# A nanobody against a phage integrase SAM-like domain-containing protein

The target, from an unclassified Flavonifractor: MTLKEYIVYWQEVYDKKQSRPTTYAAHGYLFKNHILPRLGEVLLEELTAEQVGDFLEERKHFGGHRPESPEYPGLGEHTMRHIHRLLQQCLDQAIRDGLIAENPARVFHYHR

The starting nanobody, numbered sequentially along its chain: EVQLVESGGGLVQAGGSLRLSCVASGITIAGKNFAWYRQPPGNERDWVATIFPRQLNYADSVKGRFTVSRDNAKNTLYLQMNSLEPEDTATYYCWDIGNNIWGQGTLVTVSS

Computed backbone of the complex, before any changes:
């Protein structure tokens, strides 16, 4: 199963029940705009800490480029932390579901 | 086109058993991921069970009473429901997680 397929399942079975509607919508936005385009087609069991780390570094440096704001290249710290925590939360549940043995998003620590 | 058709619903007395079927067409079910949901009258859909290729997960309310399985030769998923209670009264749906396709449902009524 791909990460995309697991995210659909996770949102339907867990996130929808556990999150307020605004939080659930924010998770959907972060998945659609940041996580799925880069990692969505990776097989869940083959996702590595290196792939997660490379993804986070790319988003930090290039994800929020705006021509009019050169002093803010990439995504801001708040958005980066939210993406990282969301991945951690989703993949923690994949461990509890018996699909993976360790969380690749917890092996890599994103620092400011 | 992928289609899922549930069957086997009906009226059953409390303490009884029922086996639901979900026949898939347009895909092969082997190695793929499916779930059973139920919608009690006047309520939202509620997760019942998930069948992954090597993992089965159950809602706490049905653990020990319900069993999911697949028959790849018949391209069919099953939900075996034992020790039925009036609270199990619902329309039961199967869900193809990978394609995000739902069946039309089969009604189960458990009388006291």
């Amino acid at each position: 199963m791909t990460l995309k397929e697991y995210i659909v399942y996770w949102q339907e079975v867990y996130d929808k029940k556990q999150s307020r509607p605004t939080t659930y919508a924010a998770h959907g936005y972060l998945f659609k705009n940041h996580i799925l385009p880069r990692l969505g087609e990776v097989l869940l069991e083959e996702l590595t800490a290196e792939q997660v780390g490379d993804f986070l570094e790319e988003r930090k440096h290039f994800g929020g480029h705006r021509p009019e704001s050169p002093e803010y290249p990439g995504l801001g710290e708040h958005t980066m932390r939210h993406i990282h925590r969301l991945l951690q939360q989703c993949l923690d549940q994949a461990i509890r579901d018996g699909l993976i043995a360790e969380n690749p998003a917890r092996v890599f620590h994103y620092h400011r | 086109e992928v289609q899922l058709v549930e069957s086997g619903g009906g009226l059953v007395q409390a303490g009884g058993s029922l086996r639901l079927s979900c026949v898939a067409s347009g895909i092969t079910i082997a190695g793929k991921n499916f779930a059973w949901y139920r919608q009690p009258p006047g309520n939202e859909r509620d997760w019942v069970a998930t069948i992954f290729p090597r993992q089965l997960n159950y809602a706490d309310s049905v653990k020990g009473r319900f069993t999911v399985s697949r028959d790849n030769a018949k391209n069919t998923l099953y939900l075996q429901m034992n020790s039925l209670e009036p609270e199990d009264t619902a329309t039961y749906y199967c869900w193809d997680i990978g394609n995000n396709i739902w069946g039309q449902g089969t009604l189960v009524t458990v009388s006291s």

Nothing was tested at the bench: all structures and effects on binding are model predictions.

## CDR2 and target Tyr9

Round 1 mutated the nanobody's phenylalanine 52 to glutamate. In the starting design, which was the current lead, this CDR2 ring rested against target Met1, Tyr9 and Leu99. The predicted effect was strongly negative. No reliable binding pose emerged, probably because a charged group suited this hydrophobic patch poorly.

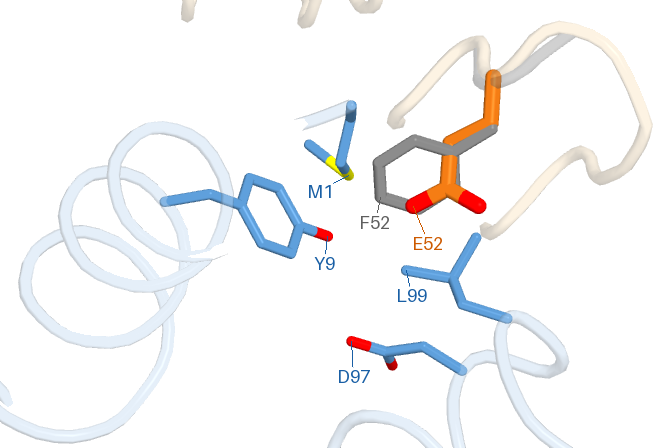
Phenylalanine 52 (gray) to glutamate (orange), overlaid on the earlier pose, with target Met1, Tyr9 and Leu99 (blue). Here and below, any dashes link polar atoms that lie close in one sampled model; the description keeps to bonds found in a majority of the models.

Round 2 changed the same phenylalanine 52 to leucine. Again the predicted effect was strongly negative, and the pose was uncertain. Hydrophobicity alone apparently fell short, and the patch seemed to need a broad, flat ring.

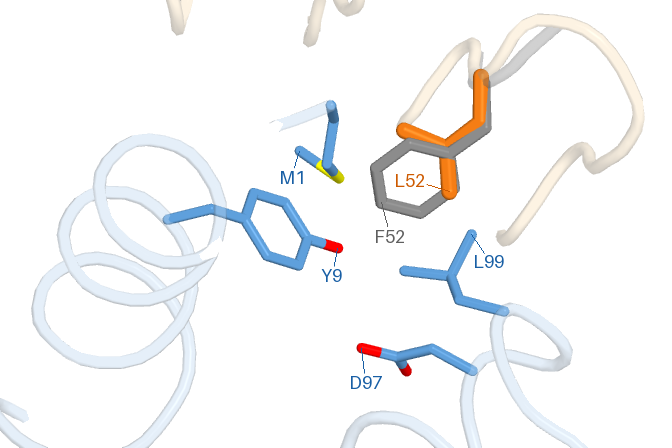
Phenylalanine 52 to leucine, overlaid on the earlier pose, with target Met1, Tyr9 and Leu99.

Round 3 took CDR2 threonine 50 to aspartate. The threonine both hydrogen-bonded to target Tyr9 and lay against it. This had a large negative predicted effect, with no dependable pose. Aspartate can accept hydrogen bonds, but it lacks threonine's methyl group and its charge may have been costly to bury.

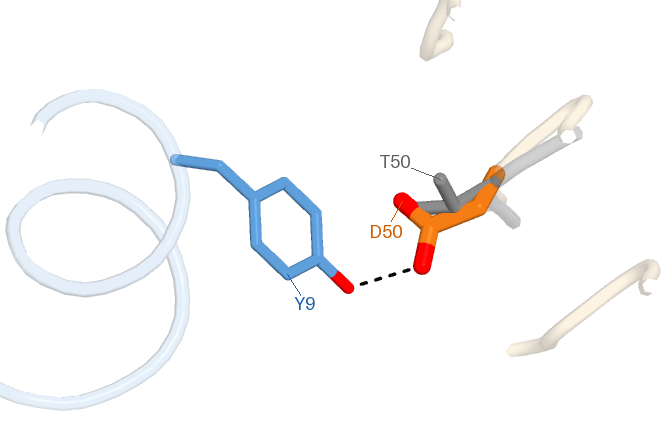
Threonine 50 to aspartate, with target Tyr9.

## CDR3 and the helix from target Glu5 to Glu12

Round 4 mutated CDR3 glycine 98 to alanine, where the nanobody only grazed target Glu5. The predicted effect was neutral, so the lead stayed. The added methyl group reached Glu5, evidently to little benefit.

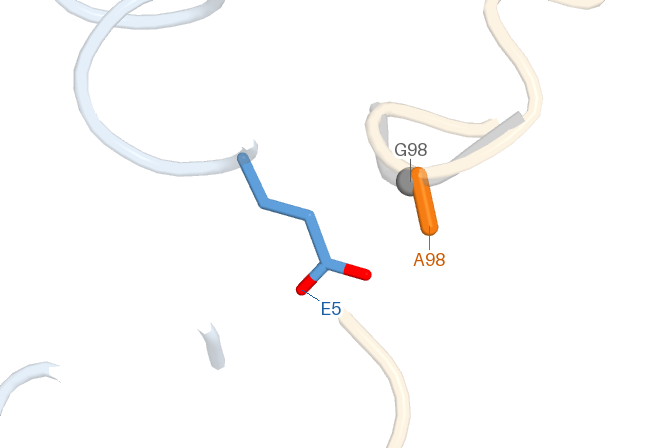
Glycine 98 to alanine, with target Glu5.

In round 5, CDR3 tryptophan 95 to tyrosine replaced a side chain spanning target Val8, Tyr9 and Glu12. The predicted effect was negative. The variant could not be placed with confidence, perhaps because a single ring covered too little of the helix.

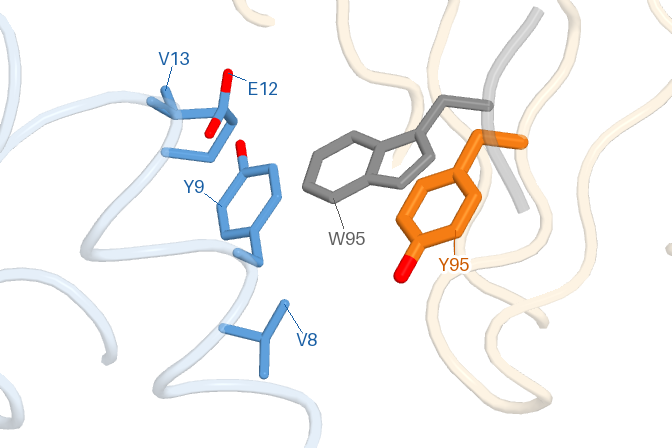
Tryptophan 95 to tyrosine, with target Val8, Tyr9 and Glu12.

Round 6 changed CDR3 isoleucine 97, which leaned on target Tyr9, to phenylalanine. Its predicted effect was positive, and this design became the current lead. Phe97 touched the same tyrosine, so the gain plausibly came from a better fit between aromatic rings.

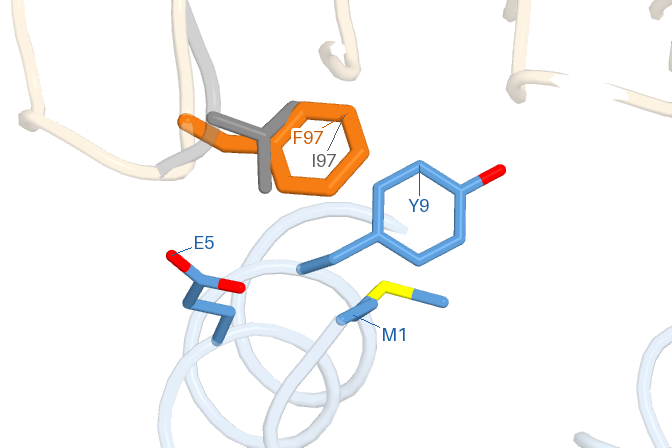
Isoleucine 97 to phenylalanine, with target Met1, Glu5 and Tyr9.

## Both loops, around target Tyr9 and Asp97

Round 7 combined threonine 50 to asparagine, asparagine 57 to arginine, tryptophan 95 to leucine and phenylalanine 97 to leucine. The nanobody's Thr50, Trp95 and Phe97 all met target Tyr9, while CDR2 Asn57 lay against target Asp97 and hydrogen-bonded to its side chain and backbone. Together they had a strongly negative predicted effect, leaving no credible pose. Losing both rings around Tyr9 was a plausible cause, but no single mutation could be blamed.

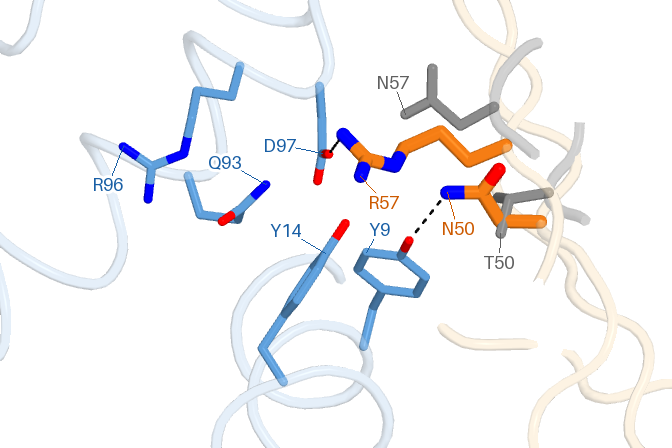
Asparagine 57 to arginine and threonine 50 to asparagine, with target Tyr9, Tyr14 and Asp97.

Round 8 repeated glycine 98 to alanine beside target Glu5, now in the lead carrying Phe97. Here the predicted effect was sharply negative. Alanine again touched Glu5, but framework Asp46 lost its salt bridge to target Lys17, and Asn57 lost its bond to the backbone of target Asp97. The methyl group may have shifted the whole nanobody when Phe97 was its neighbor.

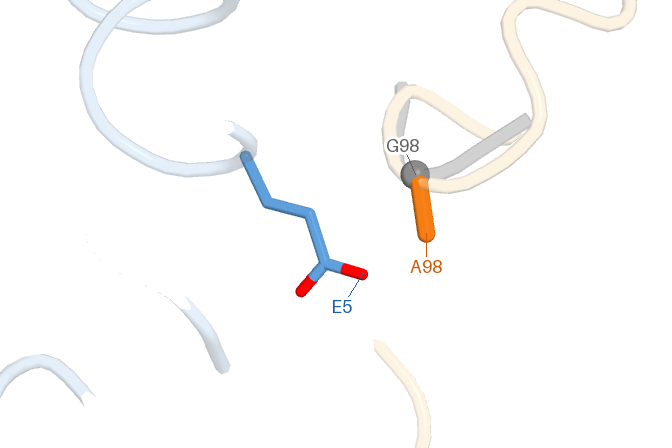
Glycine 98 to alanine, with target Glu5.

Round 9 mutated proline 53 to serine, at a CDR2 position without lasting target contact. The predicted effect was negligible, and the lead was kept. Serine also stayed clear of the target, although nearby Gln55 settled against target Gly98. The loop apparently did not need proline's rigidity.

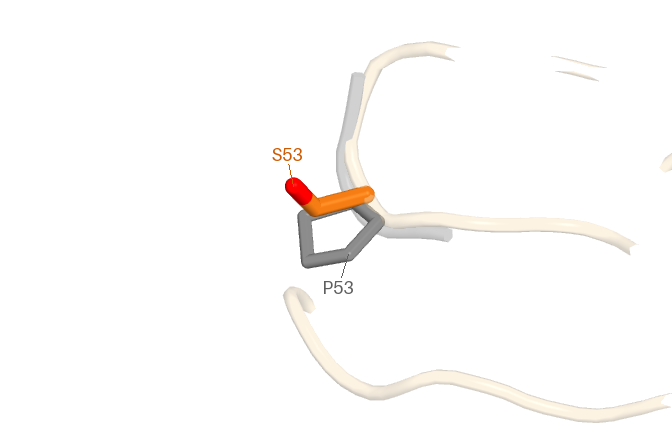
Proline 53 to serine, with no target residue close enough to draw.

Round 10 tried CDR2 glutamine 55 to arginine. The glutamine only brushed target Asp97, Gly98 and Leu99. With an essentially neutral predicted effect, the mutation was not retained. Arginine hydrogen-bonded to the backbone of target Asp97 and touched target Gly98, but such contacts may have barely repaid the cost of ordering a long, flexible side chain.

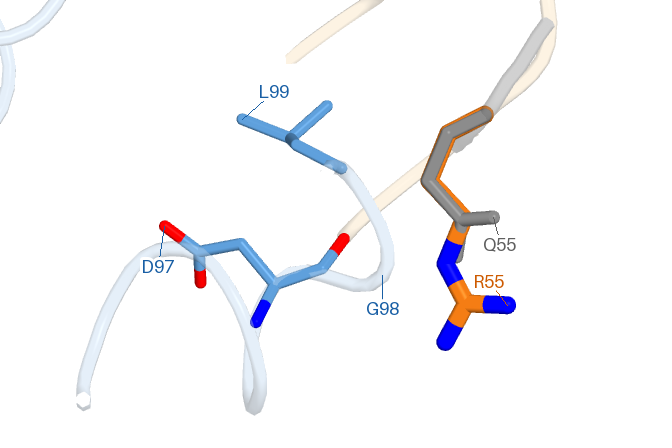
Glutamine 55 to arginine, with target Asp97, Gly98 and Leu99.

Round 11 changed the nanobody's glycine 98, at the fringe of target Glu5, to asparagine. The predicted effect came out negative. Asparagine reached Glu5, framework Tyr37 moved from target Val13 to Glu12, and Gln55 met target Asp97, while Asn57 lost its backbone bond there. As in round 8, a side chain at position 98 seemed to displace distant contacts.

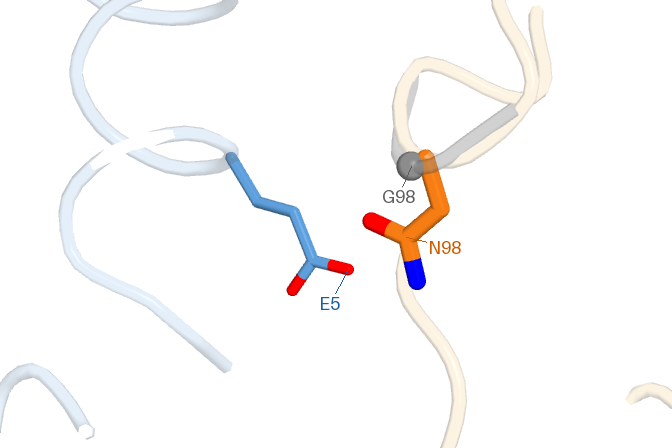
Glycine 98 to asparagine, with target Glu5.

Round 12 mutated asparagine 57 to leucine, replacing the amide that hydrogen-bonded to target Asp97. A positive predicted effect made this the current lead, now carrying Leu57 and Phe97. Leucine lay against target Asp97 without hydrogen bonds, and Gln55 took over bonding to that residue's backbone. Nonpolar packing, with a neighbor supplying the polar contact, appeared to be the better arrangement.

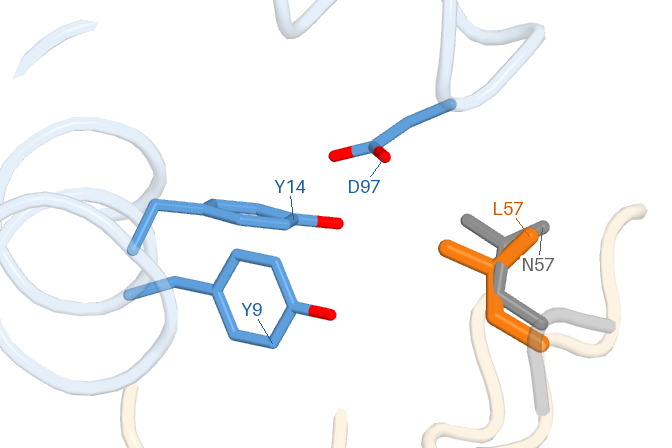
Asparagine 57 to leucine, with target Tyr9, Tyr14 and Asp97.

Round 13 took the nanobody's phenylalanine 97 to tyrosine, adding a hydroxyl to the ring beside target Tyr9. The predicted effect was large and negative. No trustworthy pose was found, and the hydroxyl may have lacked room or a bonding partner.

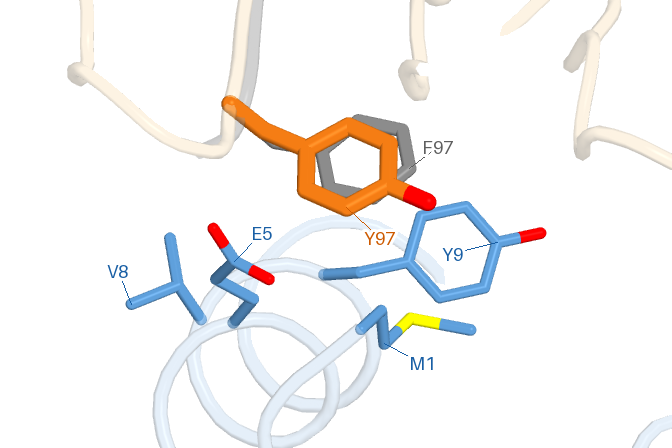
Phenylalanine 97 to tyrosine, with target Met1, Glu5, Val8 and Tyr9.

Round 14 revisited tryptophan 95 to tyrosine in the current lead, where the indole still covered target Val8, Tyr9 and Glu12. This time the predicted effect was strongly negative, again without a settled pose. Results in both backgrounds suggested that tryptophan's larger surface mattered.

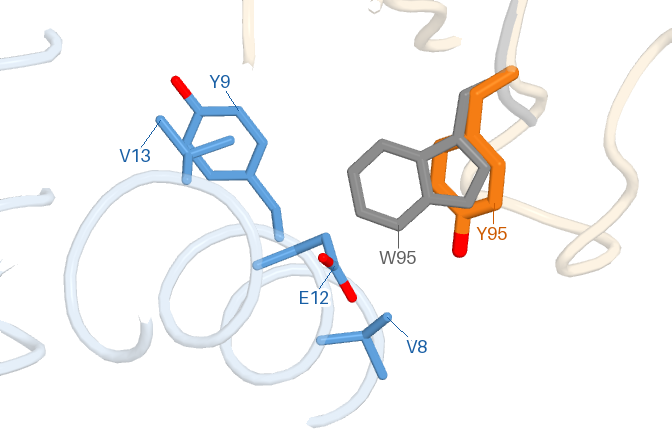
Tryptophan 95 to tyrosine, with target Val8, Tyr9 and Glu12.

Round 15 changed leucine 57, which rested on target Asp97, to glutamine. A strongly negative predicted effect followed. Gln57 hydrogen-bonded to the backbone of target Asp97, but leucine's packing and the bond from Gln55 were both lost. The amide may simply have competed with its neighbor.

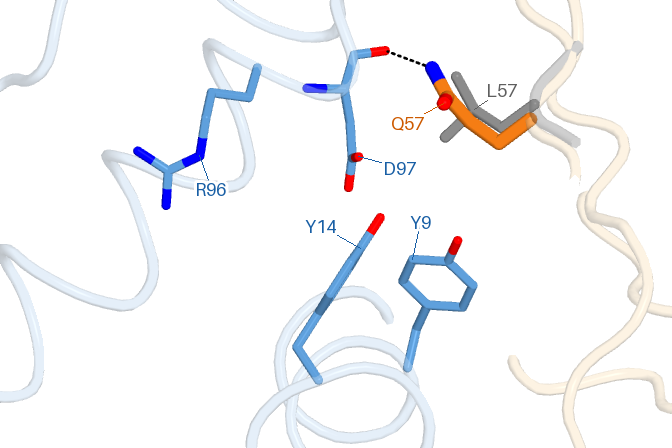
Leucine 57 to glutamine, with target Tyr9, Tyr14 and Asp97.

Round 16 combined proline 53 to serine, arginine 54 to lysine, glutamine 55 to arginine and glycine 98 to alanine. The nanobody's Pro53 and Arg54 had no persistent target contacts, Gln55 bonded to the backbone of target Asp97, and its Gly98 skimmed target Glu5. The predicted effect was positive, and all four were carried forward. Ser53 and Lys54 stayed off the target, and Arg55 kept the backbone bond. Ala98 and Phe97 both touched target Glu5, and CDR1 Asn33 gained a hydrogen bond to it. Closer engagement of Glu5 may have helped, but no mutation could be credited alone, and the contacts did not explain why Ala98 was tolerated here after round 8.

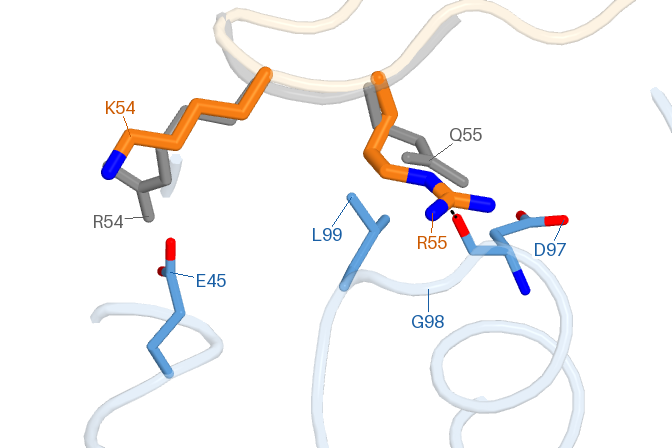
Glutamine 55 to arginine and arginine 54 to lysine, with target Asp97, Gly98 and Leu99.

## The whole interface

The round 16 design was the best overall, with a confidently modelled interface and predicted binding far better than the start. It carried Ser53, Lys54, Arg55, Leu57, Phe97 and Ala98.

Its sequence: EVQLVESGGGLVQAGGSLRLSCVASGITIAGKNFAWYRQPPGNERDWVATIFSKRLLYADSVKGRFTVSRDNAKNTLYLQMNSLEPEDTATYYCWDFANNIWGQGTLVTVSS

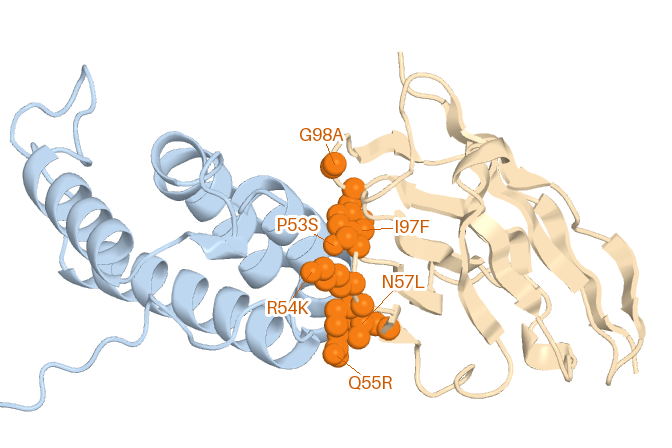
The final complex, with the target pale blue, the nanobody pale orange and side chains differing from the start as orange spheres.

The predictions favored surrounding target Tyr9 with the nanobody's Thr50 and large aromatic side chains: Phe52 reaching target Met1 and Leu99, Trp95 extending to Val8 and Glu12, and Phe97 extending to Glu5. Against target Asp97, they favored nonpolar leucine at position 57, with glutamine or arginine at 55 bonding to the backbone. Framework Tyr37, Trp47 and Trp102 covered target Glu12 and Val13, and Asn33 bonded to Glu5, though none of these was mutated.

The predictions disfavored negative charge at nanobody positions 50 and 52, smaller side chains at 52 and 95, a hydroxyl on ring 97, and amides at 57. Positions 53 and 54 appeared tolerant of the changes tried. Position 98 was safest as glycine, with alanine neutral, harmful or part of a gain depending on the surrounding sequence.